Engineer: The target is V-type proton ATPase subunit G from Mesangiospermae: MINLMLASMEANRGQNGIQLLLAAEQEAQRIVATARDAKMARLRQAKEEAEKEIAEFRAQMETEFQRKLAESSGDSGANVKRLEQETEAKIVHLKTEAARISHDVVQMLLKHATTVKN

The starting minibinder is: DDDDEEELEEELEEELEEVAREGSGLLVRVARTMIRILNPDGDDEIDDEELEVVLEVVGKVEELMDQSLSKVRQIYEIKASSS

This is the structural model for those sequences.
């Protein structure tokens, strides 16, 4: 009698231990799923906020472009080719500076993507 | 006249510089906005998935800057063909 009761108690402890482990695993999986959903919401929010700023800038630039077009009157001109040639170096320079700033932004992003502790 | 042409060229260069400055400012601001939302405490890493989205948006700003510079040049080419 007593030995059968002790064996039953040990079997129940093993069963309860397995059930506790499974419950902990299920709770861990739920926590991970909740964290993933929160991350995806933040990612969508960040993208939406950024795209709103881009759209506002595009609309501002388009308004300025249309205003400047309305001030212009067309004419044929041999100087168009020379103006294009003389400003090409300036445009290349400005694109190079923008690429340098883009590189700096990428370096800032990589800093946030790395967790090296000293 | 050569004086008029030099004035138009200077105006074009000033406009190109302004657009580049404004576009570079947008680029930095957009990147900072996204990082602030994705990593508000500054303690967490930005993972590869988040980084890819930020780089995608940065690419859109770069494309917009290129288009804007090209449009400014086109406007002044029209002005250069005027009397």
């Amino acid at each position: 009698m007593i030995n059968l009761m002790l064996a039953s108690m040990e079997a129940n402890r093993g069963q309860n231990g397995i059930q506790l482990l499974l419950a902990a695993e299920q709770e861990a999986q739920r926590i991970v799923a909740t964290a993933r959903d929160a991350k995806m919401a933040r990612l969508r929010q960040a993208k939406e906020e950024a795209e709103k700023e881009i759209a506002e800038f595009r609309a501002q630039m388009e308004t300025e472009f249309q205003r400047k077009l309305a001030e212009s009157s067309g004419d044929s001109g041999a100087n168009v080719k020379r103006l294009e040639q003389e400003t090409e170096a300036k445009i290349v320079h400005l694109k190079t500076e923008a690429a340098r700033i883009s590189h700096d932004v990428v370096q800032m992003l990589l800093k946030h993507a790395t967790t090296v502790k000293n | 006249d050569d004086d008029d042409e030099e004035e138009l060229e200077e105006e074009l260069e000033e406009e190109l510089e302004e657009v580049a400055r404004e576009g570079s400012g947008l680029l930095v601001r957009v990147a900072r906005t996204m990082i602030r939302i994705l990593n508000p405490d500054g303690d967490d890493e930005i993972d590869d998935e988040e980084l890819e989205v930020v780089l995608e948006v940065v690419g859109k700003v770069e494309e917009l800057m290129d288009q804007s510079l090209s449009k400014v040049r086109q406007i002044y080419e029209i002005k250069a063909s005027s009397s």

Analyst: Every structure and binding outcome here is a computed prediction, not a measurement.

Engineer: Are L26M, D47S and E56Y likely to strengthen binding? Binder L26 rests on target E53 and F57, while D47 and E56 form salt bridges with target K39 and K47.

Analyst: No, they probably weaken it greatly, so the start remains the baseline. The binder cannot be placed reliably, though removing two acids that pair with lysines is a plausible cause.

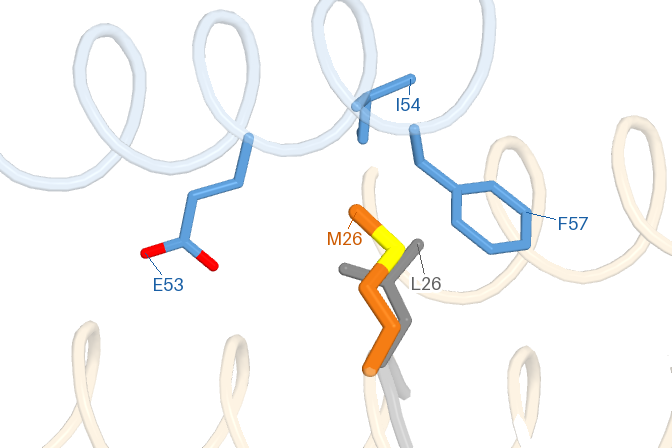
L26M beside target E53, I54 and F57, with the old side chain gray, the new orange and the target blue. Dashes in these pictures mark polar contacts in a single prediction; only those that persist from model to model count as bonds in the text.

Engineer: What verdict would you give A20Y, E22M, I75V and S81A? On the target, A20 grazes L94, E22 meets F57, I75 covers F65, K68 and L69, and S81 touches S76.

Analyst: Neutral; predicted binding is flat, and none is kept. Y20 reaches target L94, E97 and A98, M22 adds target M61, and V75 keeps its partners. A lost salt bridge to target K95 may offset the gains.

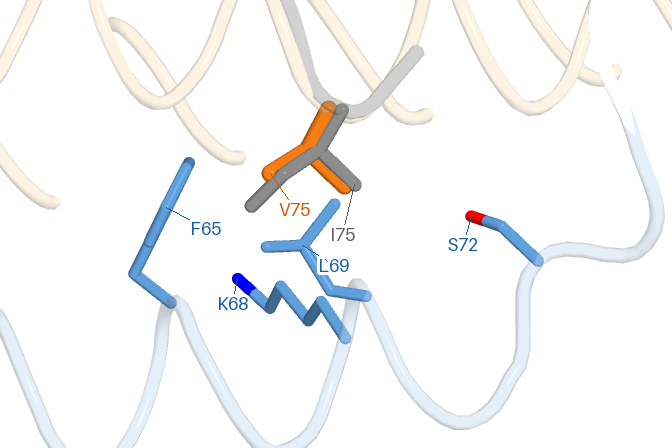
I75V beside target F65, K68, L69 and S72.

Engineer: Which way does affinity move with A31S, E45Q, V54I and R73Y? The first three positions only brush the target; R73 touches its E84 and I91 and pairs with its E88.

Analyst: Predicted affinity stays put, as does the baseline. Y73 retains only target I91, while Q45 settles against target A113 and T114, perhaps compensating.

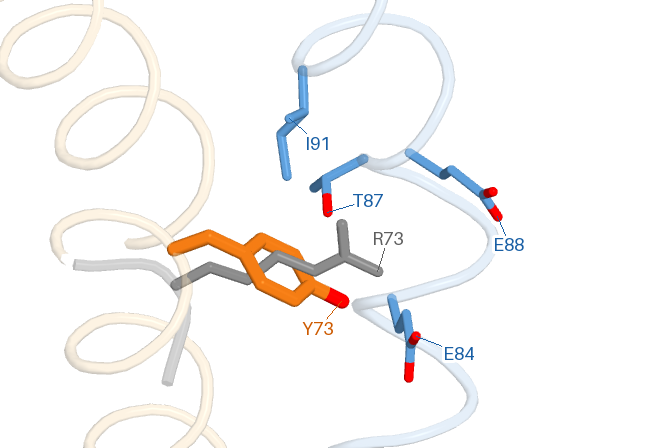
R73Y beside target E84, T87, E88 and I91.

Engineer: Are E5T, L26M, I75H and S83D worth it? E5 pairs with target R82, L26 and I75 lie on target F57 and F65 respectively, and S83 skims target D75.

Analyst: Probably not; binding is predicted to fall. T5 and H75 hydrogen-bond to target N79 and S72, which may not repay losing its R82 and K68. M26 keeps leucine's partners and adds target I54.

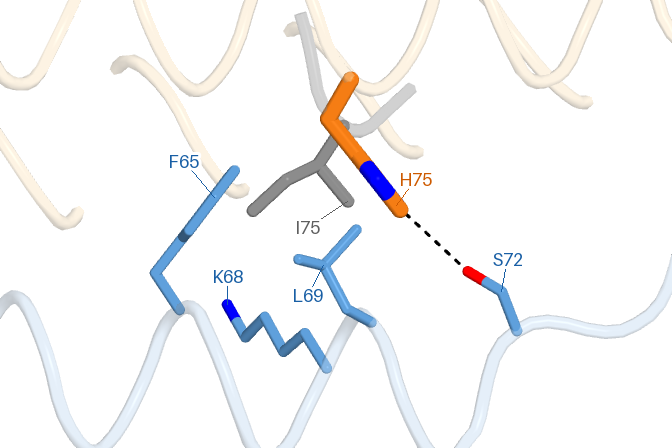
I75H beside target F65, K68, L69 and S72.

Engineer: Are V19M, I37Q and E49W likely to help? V19 touches target M61, I37 lies along the target helix from R42 to E49, and binder E49 pairs with target K39.

Analyst: No, they probably weaken binding. M19 adds target F57 and W49 reaches target M40. Q37 trades some packing for hydrogen bonds, possibly a poor exchange because polar groups must shed water to form them.

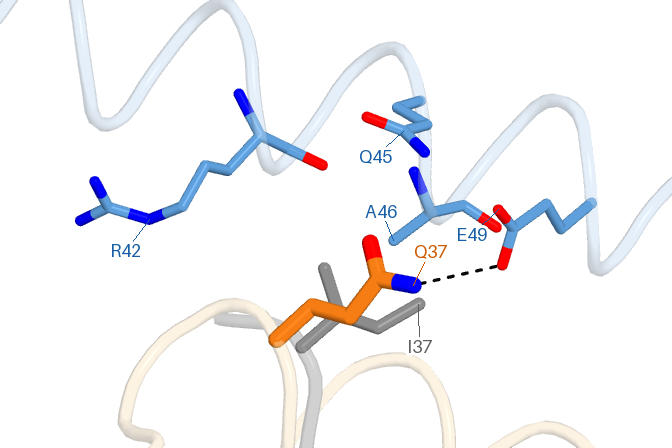
I37Q beside target R42, Q45, A46 and E49.

Engineer: Your verdict on I35T, I37L, I46H and R73F? I35 sits against target L109 and H112, I37 against the target's R42 stretch, I46 grazes target A113, and R73 pairs with target E88.

Analyst: Unfavourable; predicted binding drops sharply. T35 loses target L109, L37 loses target R42, H46 has no steady partner, and F73 cannot form the salt bridge. An earlier design tolerates losing that bridge, so lost packing seems likelier to matter.

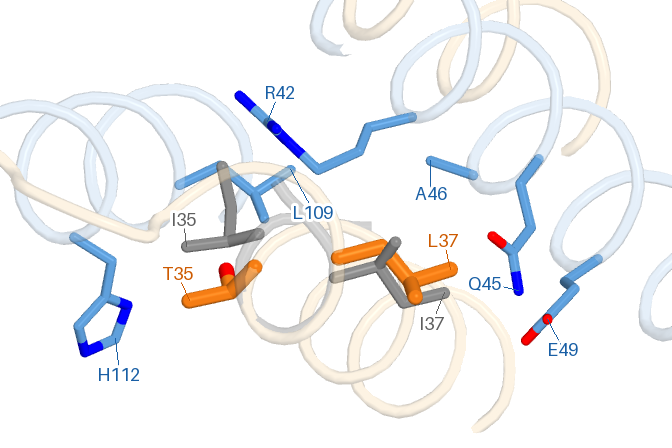
I37L and I35T beside target R42, Q45, A46, E49, L109 and H112.

Engineer: Where does affinity go with E17Q, E45T, E49V and S68M? Binder E17 and E49 pair with target K90 and K39; E45 and S68 make only glancing contact.

Analyst: Nowhere, by prediction, so the baseline stands. Both salt bridges go, T45 stays peripheral, and M68 leans on target M61. Either those bridges matter little or new packing balances their loss.

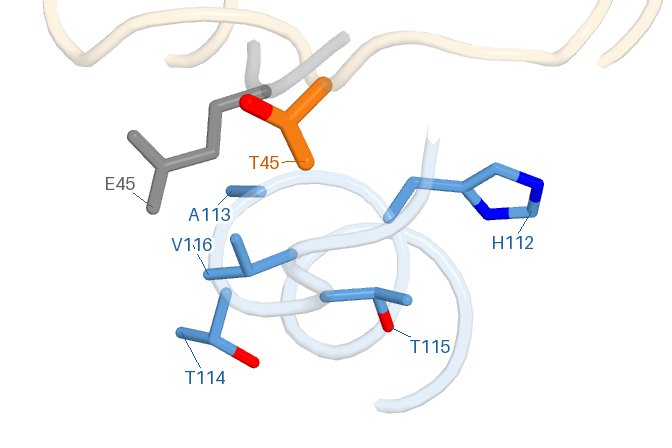
E45T beside target H112 through V116.

Engineer: Are R32S, I46S and E50Y worth making? R32 has no steady partner, I46 brushes target A113, and E50 touches target K39 and L43.

Analyst: Not for binding; no change is expected, and none is kept. Y50 spans target L43, L109, L110 and A113, but binder E49 loses its salt bridge. The contacts don't explain why so much new packing brings no gain.

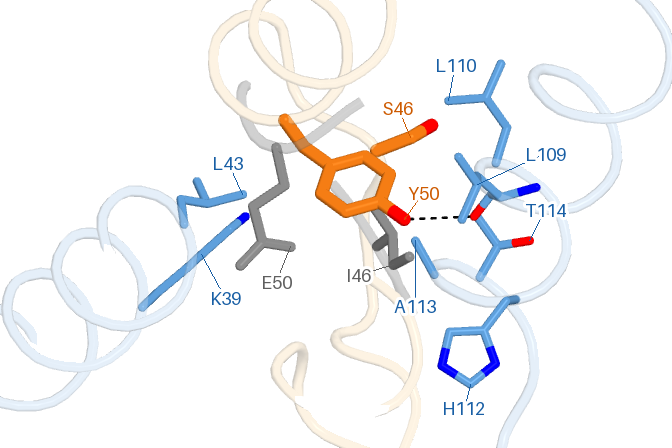
E50Y and I46S beside target K39, L43, L109, L110 and A113.

Engineer: Would E17Y, M34Y and L51E strengthen binding? E17 pairs with target K90, M34 touches target A46 and A50, and L51 meets target L110.

Analyst: No, they probably weaken it greatly. Y17 shifts to target L94, while Y34 and E51 keep their partners. Crowding by Y34 or an acid against leucine could be costly, but neither is isolated.

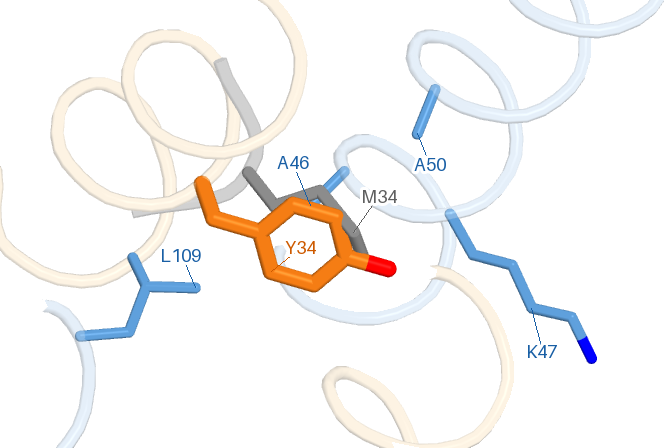
M34Y beside target A46, K47, A50 and L109.

Engineer: How would you judge A20F, E50T and I78A? A20 grazes target L94, E50 touches target K39 and L43, and I78 skims target L69, S72 and S73.

Analyst: Favourable; predicted binding goes up, and this design becomes the baseline. F20 lies across target L94, E97, A98 and I101, T50 keeps target L43, and A78 has no steady contact. The ring plausibly covers a largely nonpolar patch beyond alanine's reach, though it arrives with two other replacements and the Y20 design is neutral.

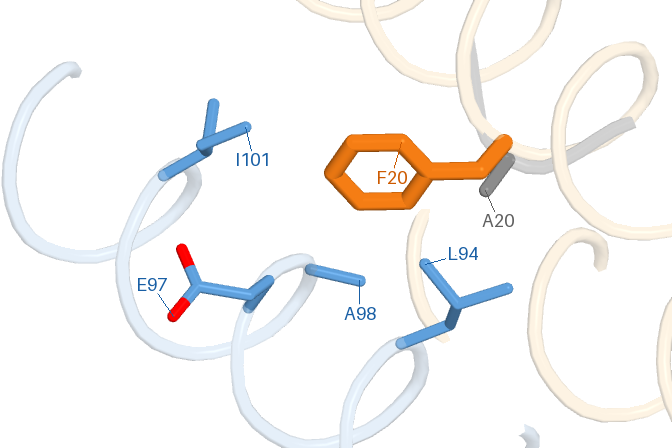
A20F beside target L94, E97, A98 and I101.

Engineer: Which way does affinity move with E15D, L27A, D43E and E62D? E15 pairs with target K68, L27 covers target I101, S102 and V105, D43 has no steady partner, and binder E62 hydrogen-bonds to target S102.

Analyst: Downward, in the prediction. D15 and D62 keep their polar links, and E43 stays unengaged. A27 hardly reaches the target, so leucine's missing bulk is a likely cost.

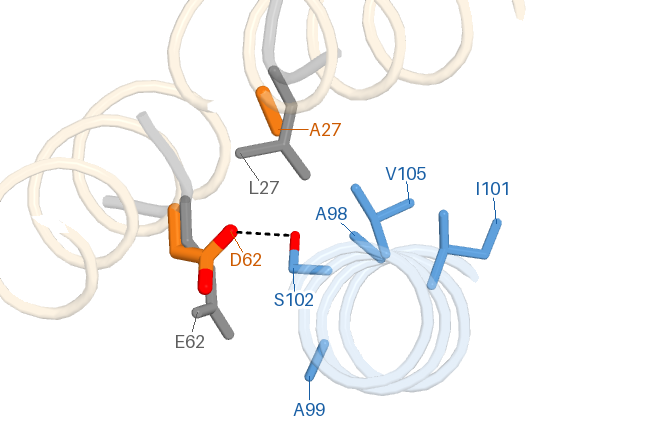
E62D and L27A beside target A98, A99, I101, S102 and V105.

Engineer: Are L8K, E45A, D47N and L69S worthwhile? L8 and E45 brush target L83 and A113, D47 pairs with target K39, and binder L69 rests on target L94 and K95.

Analyst: Probably not; binding is predicted to fall steeply. K8 finds target S76, but S69 loses contact and N47 gives up the salt bridge. Either loss could matter, and both designs that remove D47's charge fare badly.

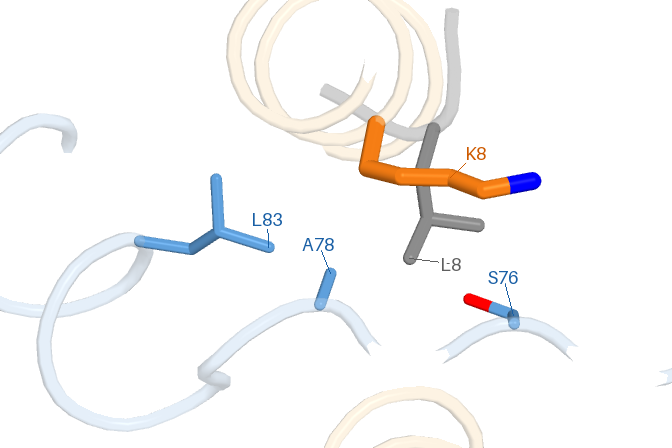
L8K beside target S76, A78 and L83.

Engineer: Are L26H, E45R, E49D and E62D likely to strengthen binding? L26 covers target E53, I54 and F57, E45 grazes target A113, and binder E49 and E62 engage target K39 and S102.

Analyst: No, they probably weaken it. H26 hydrogen-bonds to target E53 and Q60 but leaves its I54. Both shortened acids keep their polar links yet lose packing, suggesting that such links don't replace a close fit.

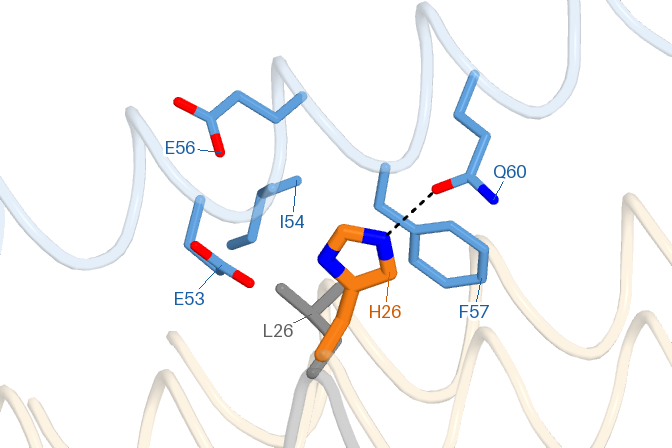
L26H beside target E53, I54, F57 and Q60.

Engineer: What is the verdict on N39P, I46A, L51R and S82N? L51 lies against target L110. The others sit in loops, N39 and I46 grazing target H112 and S82 grazing target D75.

Analyst: Favourable; predicted binding rises, making this the baseline. P39 meets target R42, R51 keeps target L110, and A46 and N82 touch only lightly. Binder I35 gains a backbone hydrogen bond to target H112. Proline may stiffen the loop helpfully, and arginine's long stem may stand in for leucine, but no single replacement can take the credit.

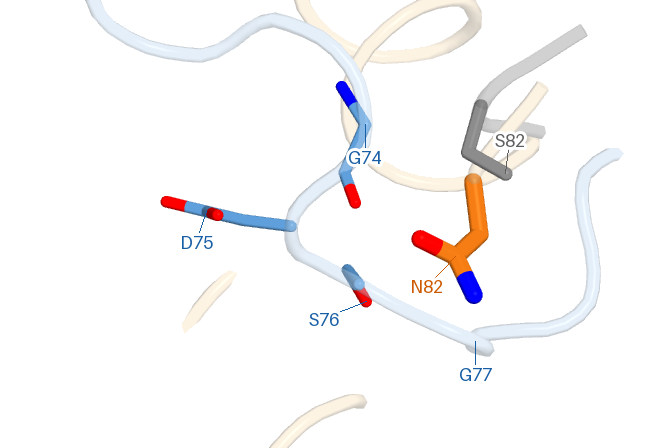
S82N beside target G74, D75, S76 and G77.

Engineer: Where does affinity go with D44N, E49D, V54E and K60R? D44 skims target T114 and T115, binder E49 and K60 pair with target R36 and E51, and V54 nestles among target V106, L109 and L110.

Analyst: Far downward, by prediction. D49 and R60 lose those salt bridges, and E54 retains only target L109. A charge in that hydrophobic cluster is probably costly, whereas the earlier design with nonpolar I54 is neutral.

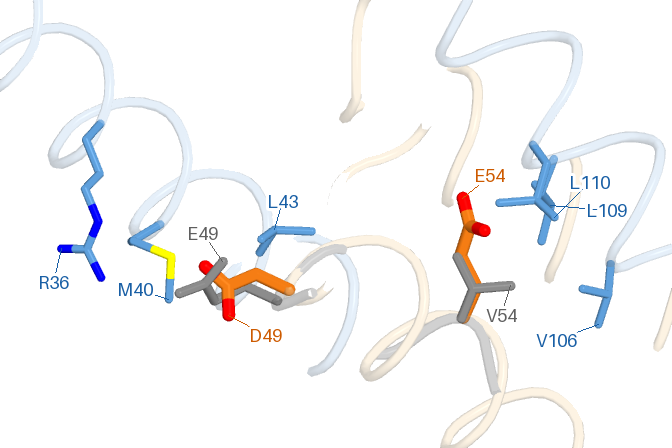
V54E and E49D beside target R36, M40, L43, V106, L109 and L110.

Engineer: Are L16Q, A31Y and E62G worth it? L16 sits on target I91, A31 brushes target V105, M108 and L109, and binder E62 touches target A99 and S102.

Analyst: Probably not; a large fall in binding is predicted. Q16 puts a polar group by target I91. Y31 reaches target M108 and L109, possibly displacing binder I35 from the latter, and G62 loses contact and may loosen its helix.

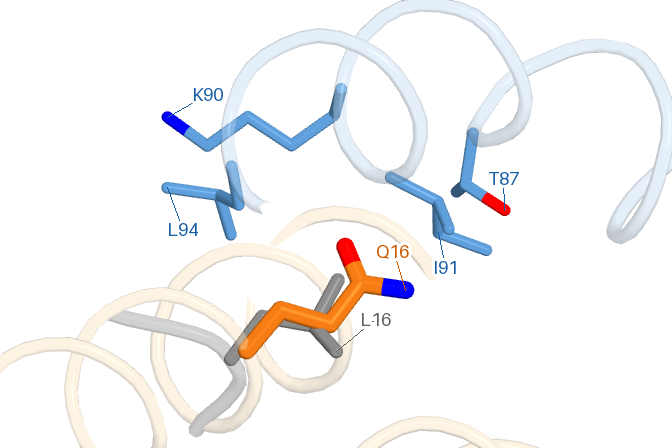
L16Q beside target T87, K90, I91 and L94.

Engineer: Which design is best overall?

Analyst: The one carrying A20F, N39P, I46A, E50T, L51R, I78A and S82N, predicted to bind far better than the start: DDDDEEELEEELEEELEEVFREGSGLLVRVARTMIRILPPDGDDEADDETREVVLEVVGKVEELMDQSLSKVRQIYEAKASNS

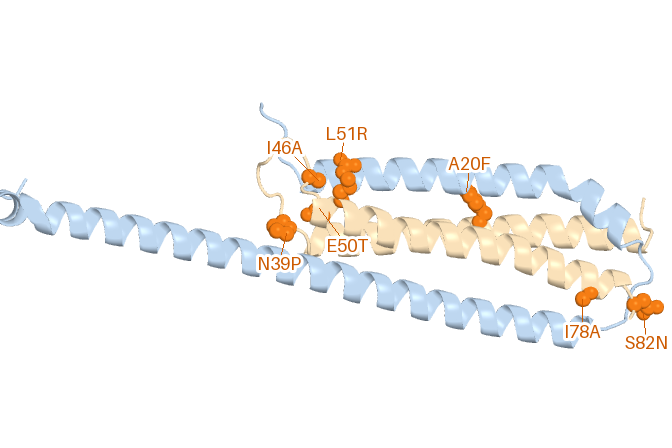
The final complex, with the target pale blue, the binder pale orange and side chains that differ from the start as orange spheres.

Engineer: What does this target want from a binder?

Analyst: The predictions favour nonpolar packing along its helices, although grouped replacements make each position's role an inference. Binder helix 1 supplies L16 against target I91, aromatic F20 between target L94 and I101, L26 against target I54 and F57, and L27 against target I101 and V105. Its I35 and I37 cover target L109 and A46. Helix 2 supplies V54 against target V106, L109 and L110, L69 against target L94, and I75 against target F65.

In the connecting loop, they favour an acid at binder 47 facing target K39, and possibly proline at binder 39. Salt bridges to target E88 and K90 look more dispensable. They disfavour cutting the hydrophobic anchors down to small side chains, making them polar, or placing acids at binder 51 and 54.